Client: The target is the plasmid replication, integration and excision activator from Micromonosporaceae: MGRLLLDTSKVSYEVAVNPVPKLDQSGQQKFDRETKQPMWAVQLYALSEGSAEVINVTVVSPVMPAVAVRQPVVPMDLEALPWVNDRDGKVRSGVAFRASALTAMETAGV

The starting design is a 94-residue minibinder: SMSEEEEKEEEEKFAIIIEIMRIAFKYGYFAEYGEVGEGDGTDDAAENAIIALWNALMNMSVEDLRELLRRLRRIESREEVKRLVAEFDKANAQ

Backbone model:
Amino acid sequence: MGRLLLDTSKVSYEVAVNPVPKLDQSGQQKFDRETKQPMWAVQLYALSEGSAEVINVTVVSPVMPAVAVRQPVVPMDLEALPWVNDRDGKVRSGVAFRASALTAMETAGV
Amino acid sequence: SMSEEEEKEEEEKFAIIIEIMRIAFKYGYFAEYGEVGEGDGTDDAAENAIIALWNALMNMSVEDLRELLRRLRRIESREEVKRLVAEFDKANAQ
């Protein structure tokens, strides 16, 4: 198991684009195998002292996260999931991010 | 809360966008950016392209989306699908 729980207390997060369904290669929304709930792709700016990064976070939730571009949020239970894929000697690797929810910091949704 | 009419329109818009995305995948629009894995292993460039196109489509009116879908359904050439989708993507990036 390669899941790493991340400490979000010293990083500020802001929604970079409106949430979208996370799609498989047929163009259909992905569903989490364990919970059977739909997966959403949310792109966040991760802002810390002197740096900024863009991360793509998967949220597993029965409804689209009620957040919008520029909304400050806290990702709940943020995990990093390192992955490696080896195909015909070509190795691909990266880090996927997951959160159980996004909590809006400034304004409740309309 | 949203009215039933507003919910129906939003559902139609999402359905049209999903169909457009399915066509884009079928004709290889995203393939040049990278691989879309079945698990967590989607290449970042491909994910970013998918997100960007989805957001461009969300900025379009339902009527424009209906027209784009009608045009896409009549095209059987991979190159024409790529060109048409790219034209709409650029137009809505402004």

How does it sit?

Consultant: Binder helix 1 lays Met21 and Phe25 against the target's Leu23–Gly27 loop. An acidic binder loop pairs with target Arg87, Arg92 and Arg98, while helix 3 sets Glu47 against target Lys22 and Trp54 against target Val20 and Pro21. Every structure and effect on binding here comes from computation, not experiment.

Client: The first trial swaps binder glutamate 10, on helix 1 with no stable target contact, to phenylalanine. Does that improve the fit?

Consultant: Yes, predicted binding improves. Phe10 rests on target Met64, and binder Phe14 gains contact with target Trp40, probably extending the hydrophobic interface. This becomes the working design.

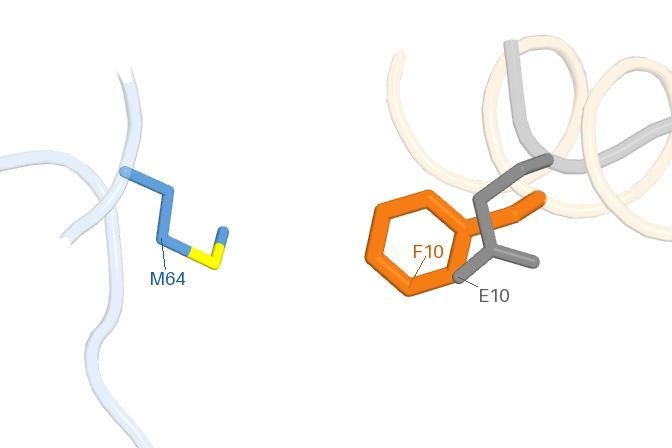
Glutamate 10 to phenylalanine beside target Met64, with the old side chain gray, the new one orange and the target blue. Throughout, dashed lines are the polar contacts of just the one model drawn; the discussion ignores those that don't recur across predictions.

Client: Binder Glu47 forms a salt bridge with target Lys22 and touches Asn56; binder Ile50 touches target Leu23. Is glutamate 47 to aspartate, with isoleucine 50 to leucine, bad news?

Consultant: Yes, predicted binding is far worse, and both are dropped. No reliable pose emerges. Shorter aspartate may not reach the lysine, but either swap could be responsible.

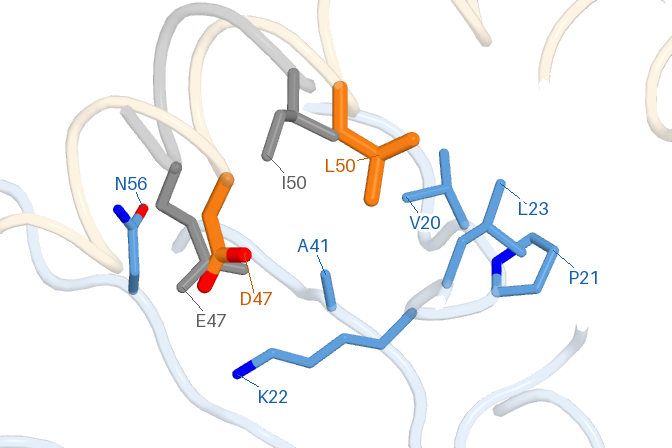
Glutamate 47 to aspartate and isoleucine 50 to leucine, near target Lys22, Leu23 and Asn56.

Client: Binder Met21 also touches target Leu23. With methionine 21 to glycine, plus glutamate 47 to aspartate at that salt bridge, is binding kept, gained or lost?

Consultant: Likely lost, by a wide margin, so the working design stands. The binder cannot be placed with confidence. Glycine removes a hydrophobic side chain and may loosen helix 1, though aspartate is again a suspect.

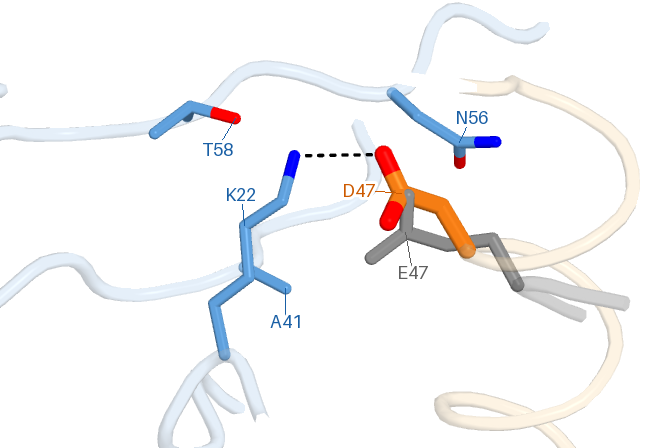
Glutamate 47 to aspartate, near target Lys22 and Asn56.

Client: In the binder loop, Val36 lies against target Asp24 and Gln25, and Thr42 hydrogen-bonds to target Lys30. Do valine 36 to threonine and threonine 42 to serine improve complementarity?

Consultant: No, modelled binding worsens greatly, and neither stays. The swaps look conservative, and there is no trustworthy pose to explain the loss.

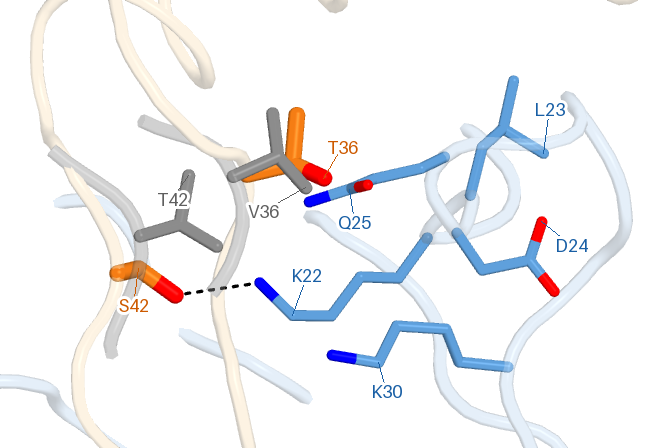
Valine 36 to threonine and threonine 42 to serine, near target Asp24, Gln25 and Lys30.

Client: Binder Phe25 covers target Leu23, Gln25, Ser26 and Gly27, and binder Ile50 shares that leucine. Are phenylalanine 25 to valine and isoleucine 50 to proline harmful?

Consultant: Yes, the prediction is far worse, so both are discarded. The pose is uncertain, but valine offers less surface, and proline probably disrupts helix 3.

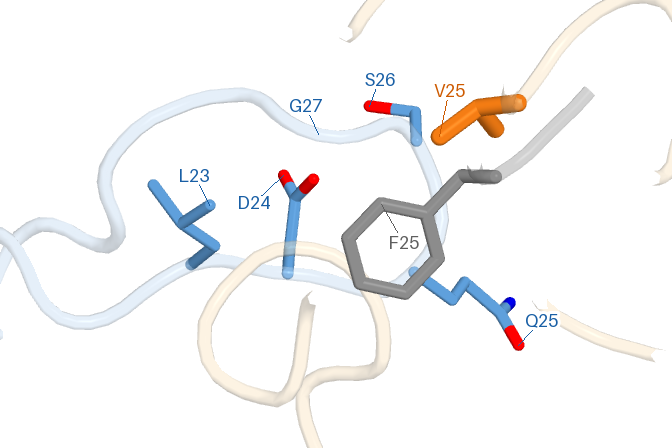
Phenylalanine 25 to valine, laid onto the earlier pose beside target Leu23–Gly27.

Client: Binder Ile18 only grazes target Pro21, Leu23, Gly27 and Gln28, as binder Gly41 does target Trp83. Should isoleucine 18 to methionine with glycine 41 to glutamate keep, gain or lose binding?

Consultant: A large gain is predicted, and both join the working design. Met18 settles on target Leu23. Glu41 lies against target Trp83 and hydrogen-bonds to Asn85 and, through its own backbone, Arg92. Binder Asn55 also meets target Val17. Both longer side chains plausibly fill gaps, but their contributions cannot be separated.

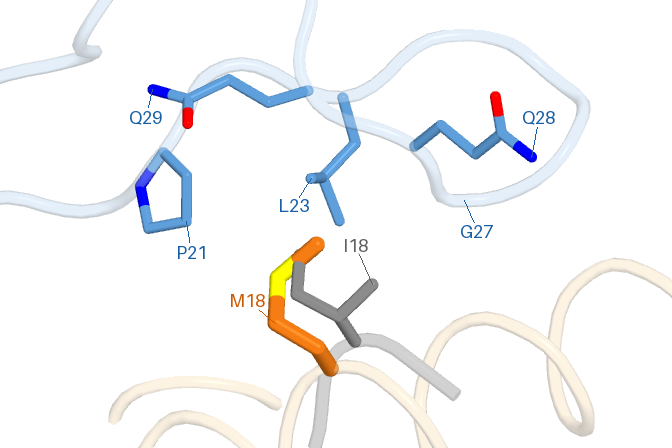
Isoleucine 18 to methionine, near target Pro21, Leu23 and Gln28.

Client: Binder Phe14 contacts target Pro21, Trp40 and Met64, while Phe25 covers the target's Leu23 loop. Do phenylalanine 14 to leucine and phenylalanine 25 to tyrosine improve the fit?

Consultant: No, computed binding falls sharply, and both phenylalanines stay. Leu14 makes no lasting contact, and binder Phe10 loses target Met64. Tyr25 hydrogen-bonds to the target's Gln25 backbone but leaves Leu23 and Gly27. New hydrogen bonds apparently cannot replace the lost packing.

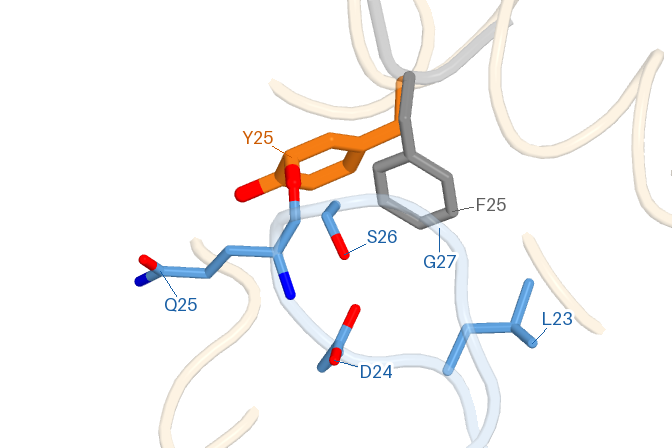
Phenylalanine 25 to tyrosine, beside target Leu23–Gly27.

Client: Binder Met18 touches target Leu23, and binder Glu35 pairs with target Lys90 and Arg92. Is methionine 18 to asparagine, with glutamate 35 to glutamine, bad news?

Consultant: Yes, predicted binding worsens, so neither is kept. Asn18 merely brushes target Gly27; Gln35 still touches target Arg92 but forms no salt bridges. Losing either hydrophobic contact or charge could explain it.

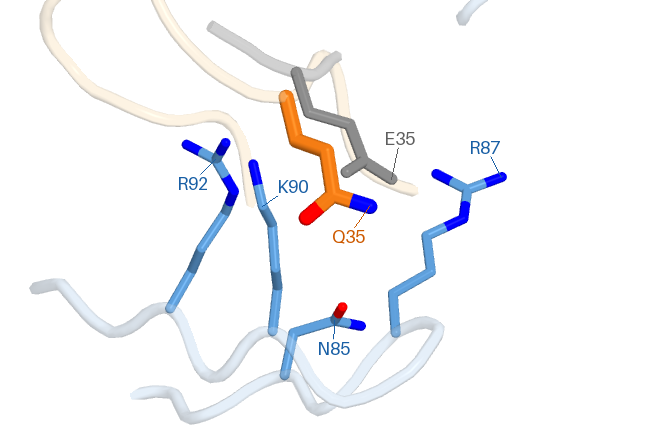
Glutamate 35 to glutamine, near target Arg87, Lys90 and Arg92.

Client: Binder Arg22 skims target Ser26 and Gly27, and binder Gly39 bonds through its backbone to target Lys30. With arginine 22 to leucine and glycine 39 to glutamine, is binding kept, gained or lost?

Consultant: Likely kept, and the working design is unchanged. Leu22 meets target Gly27 and Gln28, while Gln39 retains the backbone bond and adds hydrogen bonds to the target backbone at Phe31 and Arg33. The contacts don't explain why no gain follows.

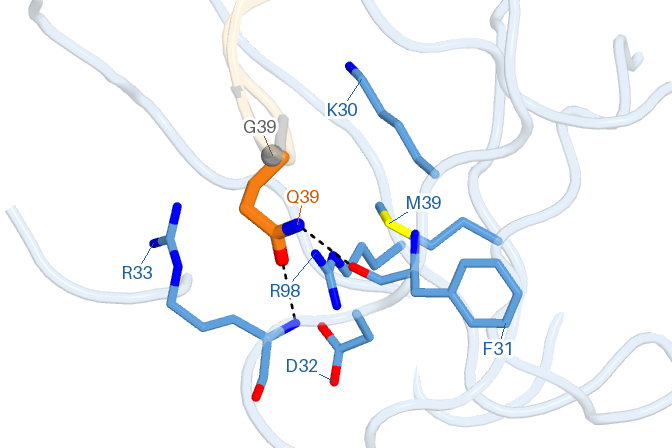
Glycine 39 to glutamine, near target Lys30–Arg33.

Client: Binder Trp54 sits on target Val20 and Pro21. Does tryptophan 54 to valine improve complementarity?

Consultant: No, predicted binding worsens, so tryptophan stays. Val54 reaches only target Val20, suggesting that a broad ring is better at spanning both hydrophobic residues.

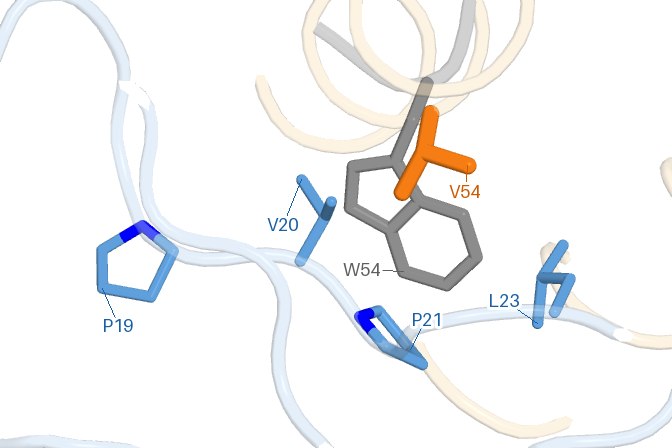
Tryptophan 54 to valine, near target Val20 and Pro21.

Client: Is arginine 22 to lysine, with isoleucine 75 to alanine, bad news? Binder Arg22 hardly reaches target Ser26 and Gly27, and Ile75, in a binder loop, has no stable target contact.

Consultant: No, it's good news for predicted binding, and both enter the working design. Binder Lys22 rests on target Gly27, Ala75 makes no lasting contact, and binder Phe14 loses target Met64. These small shifts don't clearly explain the gain.

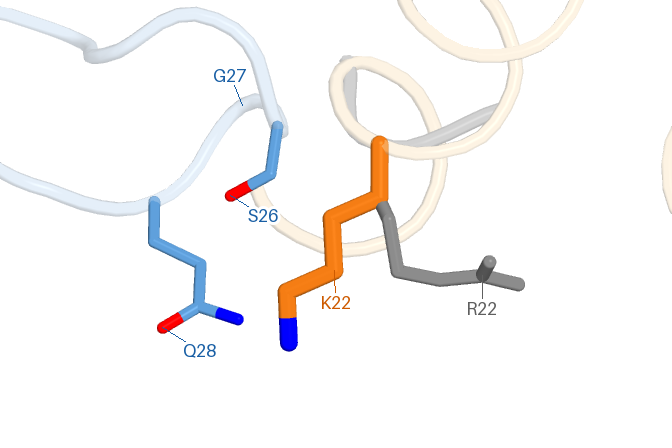
Arginine 22 to lysine, near target Ser26, Gly27 and Gln28.

Client: Binder Phe25 covers the target's Leu23 loop, and binder Glu41 engages target Trp83, Asn85 and Arg92. Should phenylalanine 25 to tyrosine with glutamate 41 to glycine keep, gain or lose binding?

Consultant: A large loss is expected, and neither carries forward. Tyr25 touches the same residues as before, but Gly41 retains only its backbone bond to target Arg92. Binder Lys22 and Val36 also lose packing. The missing glutamate side chain probably matters, though tyrosine may contribute.

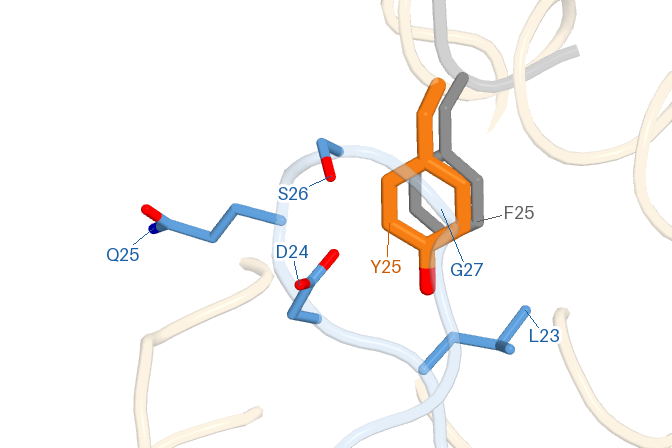
Phenylalanine 25 to tyrosine, beside target Leu23–Gly27.

Client: Binder Val36 contacts target Asp24 and Gln25, and binder Glu47 pairs with target Lys22. Do valine 36 to asparagine and glutamate 47 to lysine improve the fit?

Consultant: No, modelled binding is far worse, and both are dropped. The binder sits differently, with Asn36 at target Val84 and Asn85, and Lys47 on target Leu81. Repulsion from target Lys22 may disfavor the original pose.

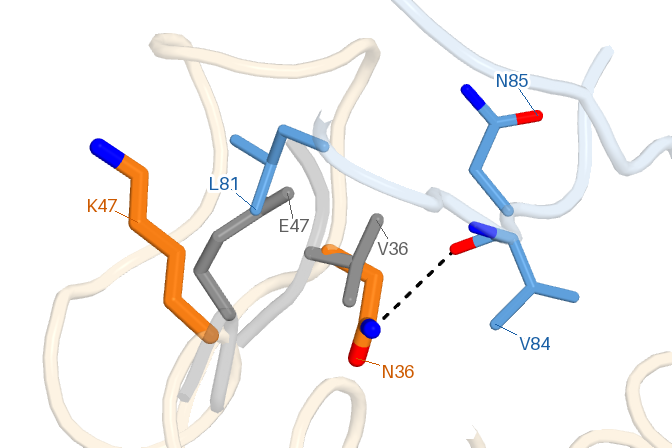
Valine 36 to asparagine and glutamate 47 to lysine, with the old binder laid onto the new pose near target Leu81, Val84 and Asn85.

Client: Binder Glu7 on helix 1 and Ala56 on helix 3 lack stable target contacts. Are glutamate 7 to arginine and alanine 56 to arginine harmful?

Consultant: Neither harmful nor helpful in the prediction, so the working design stands. Neither arginine engages the target, which probably explains it.

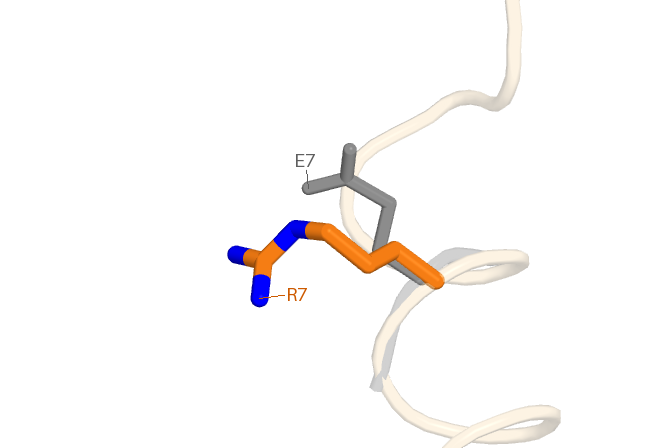
Glutamate 7 to arginine, with no target residue close enough to draw.

Client: Binder Phe25 spans the target's Leu23 loop, and binder Thr42 bonds to target Lys30. With phenylalanine 25 to valine and threonine 42 to tryptophan, is binding kept, gained or lost?

Consultant: Likely lost, heavily, so neither stays. Val25 reaches only target Ser26 and Gly27. Trp42 presses against target Lys22, Leu23 and Lys30 but lacks the hydrogen bond. Its bulk apparently fails to compensate.

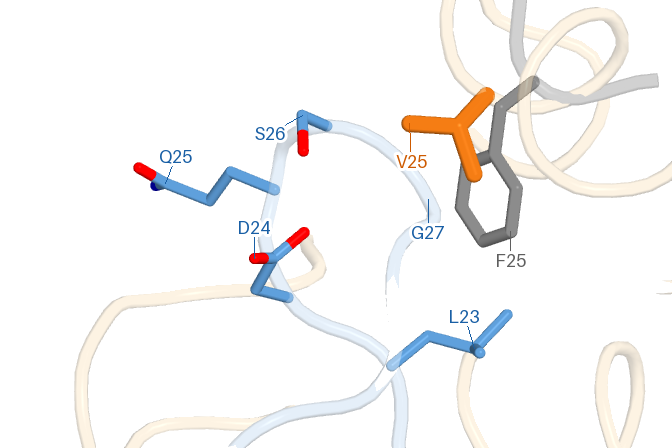
Phenylalanine 25 to valine, beside target Leu23–Gly27.

Client: Does phenylalanine 25 to glycine, over that same loop, improve complementarity alongside glutamate 47 to isoleucine, at the bridge to target Lys22?

Consultant: No, computed binding drops steeply, and both are discarded. Gly25 scarcely meets the loop, Ile47 keeps only target Asn56, and binder Met18, Lys22 and Ile51 lose contacts. Removing both ring and charge probably loosens both helices' grip.

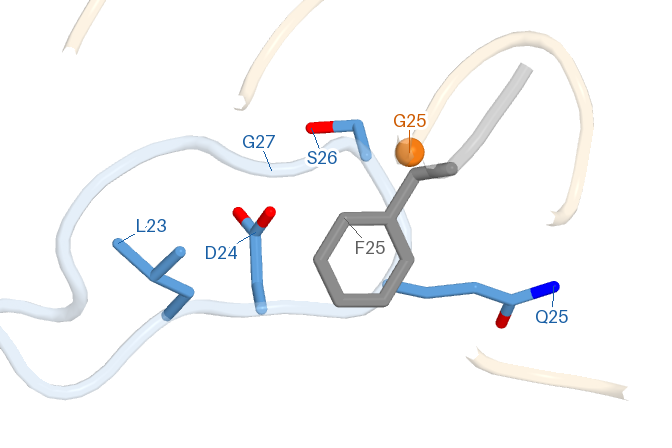
Phenylalanine 25 to glycine, beside target Leu23–Gly27.

Client: Binder Tyr27 on helix 1, like Ala56, has no lasting target contact. Is tyrosine 27 to arginine, with alanine 56 to arginine, bad news?

Consultant: No, predicted binding is about the same, and neither is adopted. Both arginines stay off the interface, presumably leaving it undisturbed.

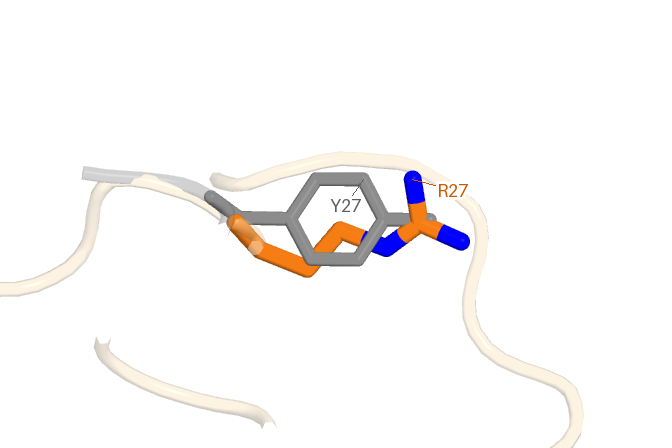
Tyrosine 27 to arginine, with no target residue close enough to draw.

Client: Which variant ranks best overall?

Consultant: The one carrying Phe10, Met18, Lys22, Glu41 and Ala75, predicted to bind far better than the start, with a confidently modelled interface: SMSEEEEKEFEEKFAIIMEIMKIAFKYGYFAEYGEVGEGDETDDAAENAIIALWNALMNMSVEDLRELLRRLRRAESREEVKRLVAEFDKANAQ

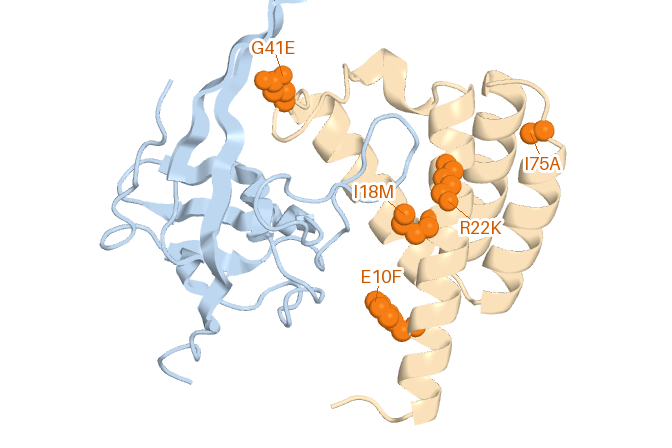
The final complex, with the target pale blue, the binder pale orange and side chains that differ from the start as orange spheres.

Client: What does this target want from a binder?

Consultant: The predictions favor large hydrophobic side chains on the binder helices: Phe10 on target Met64, Phe14 on target Pro21 and Trp40, Met18, Met21 and Phe25 around target Leu23, and Trp54 across target Val20 and Pro21. They also favor acidic binder residues: Glu35, Asp40 and Asp43 facing the target's arginines, Glu41 at target Trp83 and Asn85, and Glu47 at target Lys22. Binder Val36 and Thr42 are best retained.

Avoid shrinking the interface aromatics, tyrosine at 25, proline within helix 3, and shortening, neutralizing or reversing the charge of Glu47. Arginines away from the interface appear to add nothing. Only binder positions 10 and 54 are changed alone, so the other preferences are inferred from paired swaps or modelled contacts.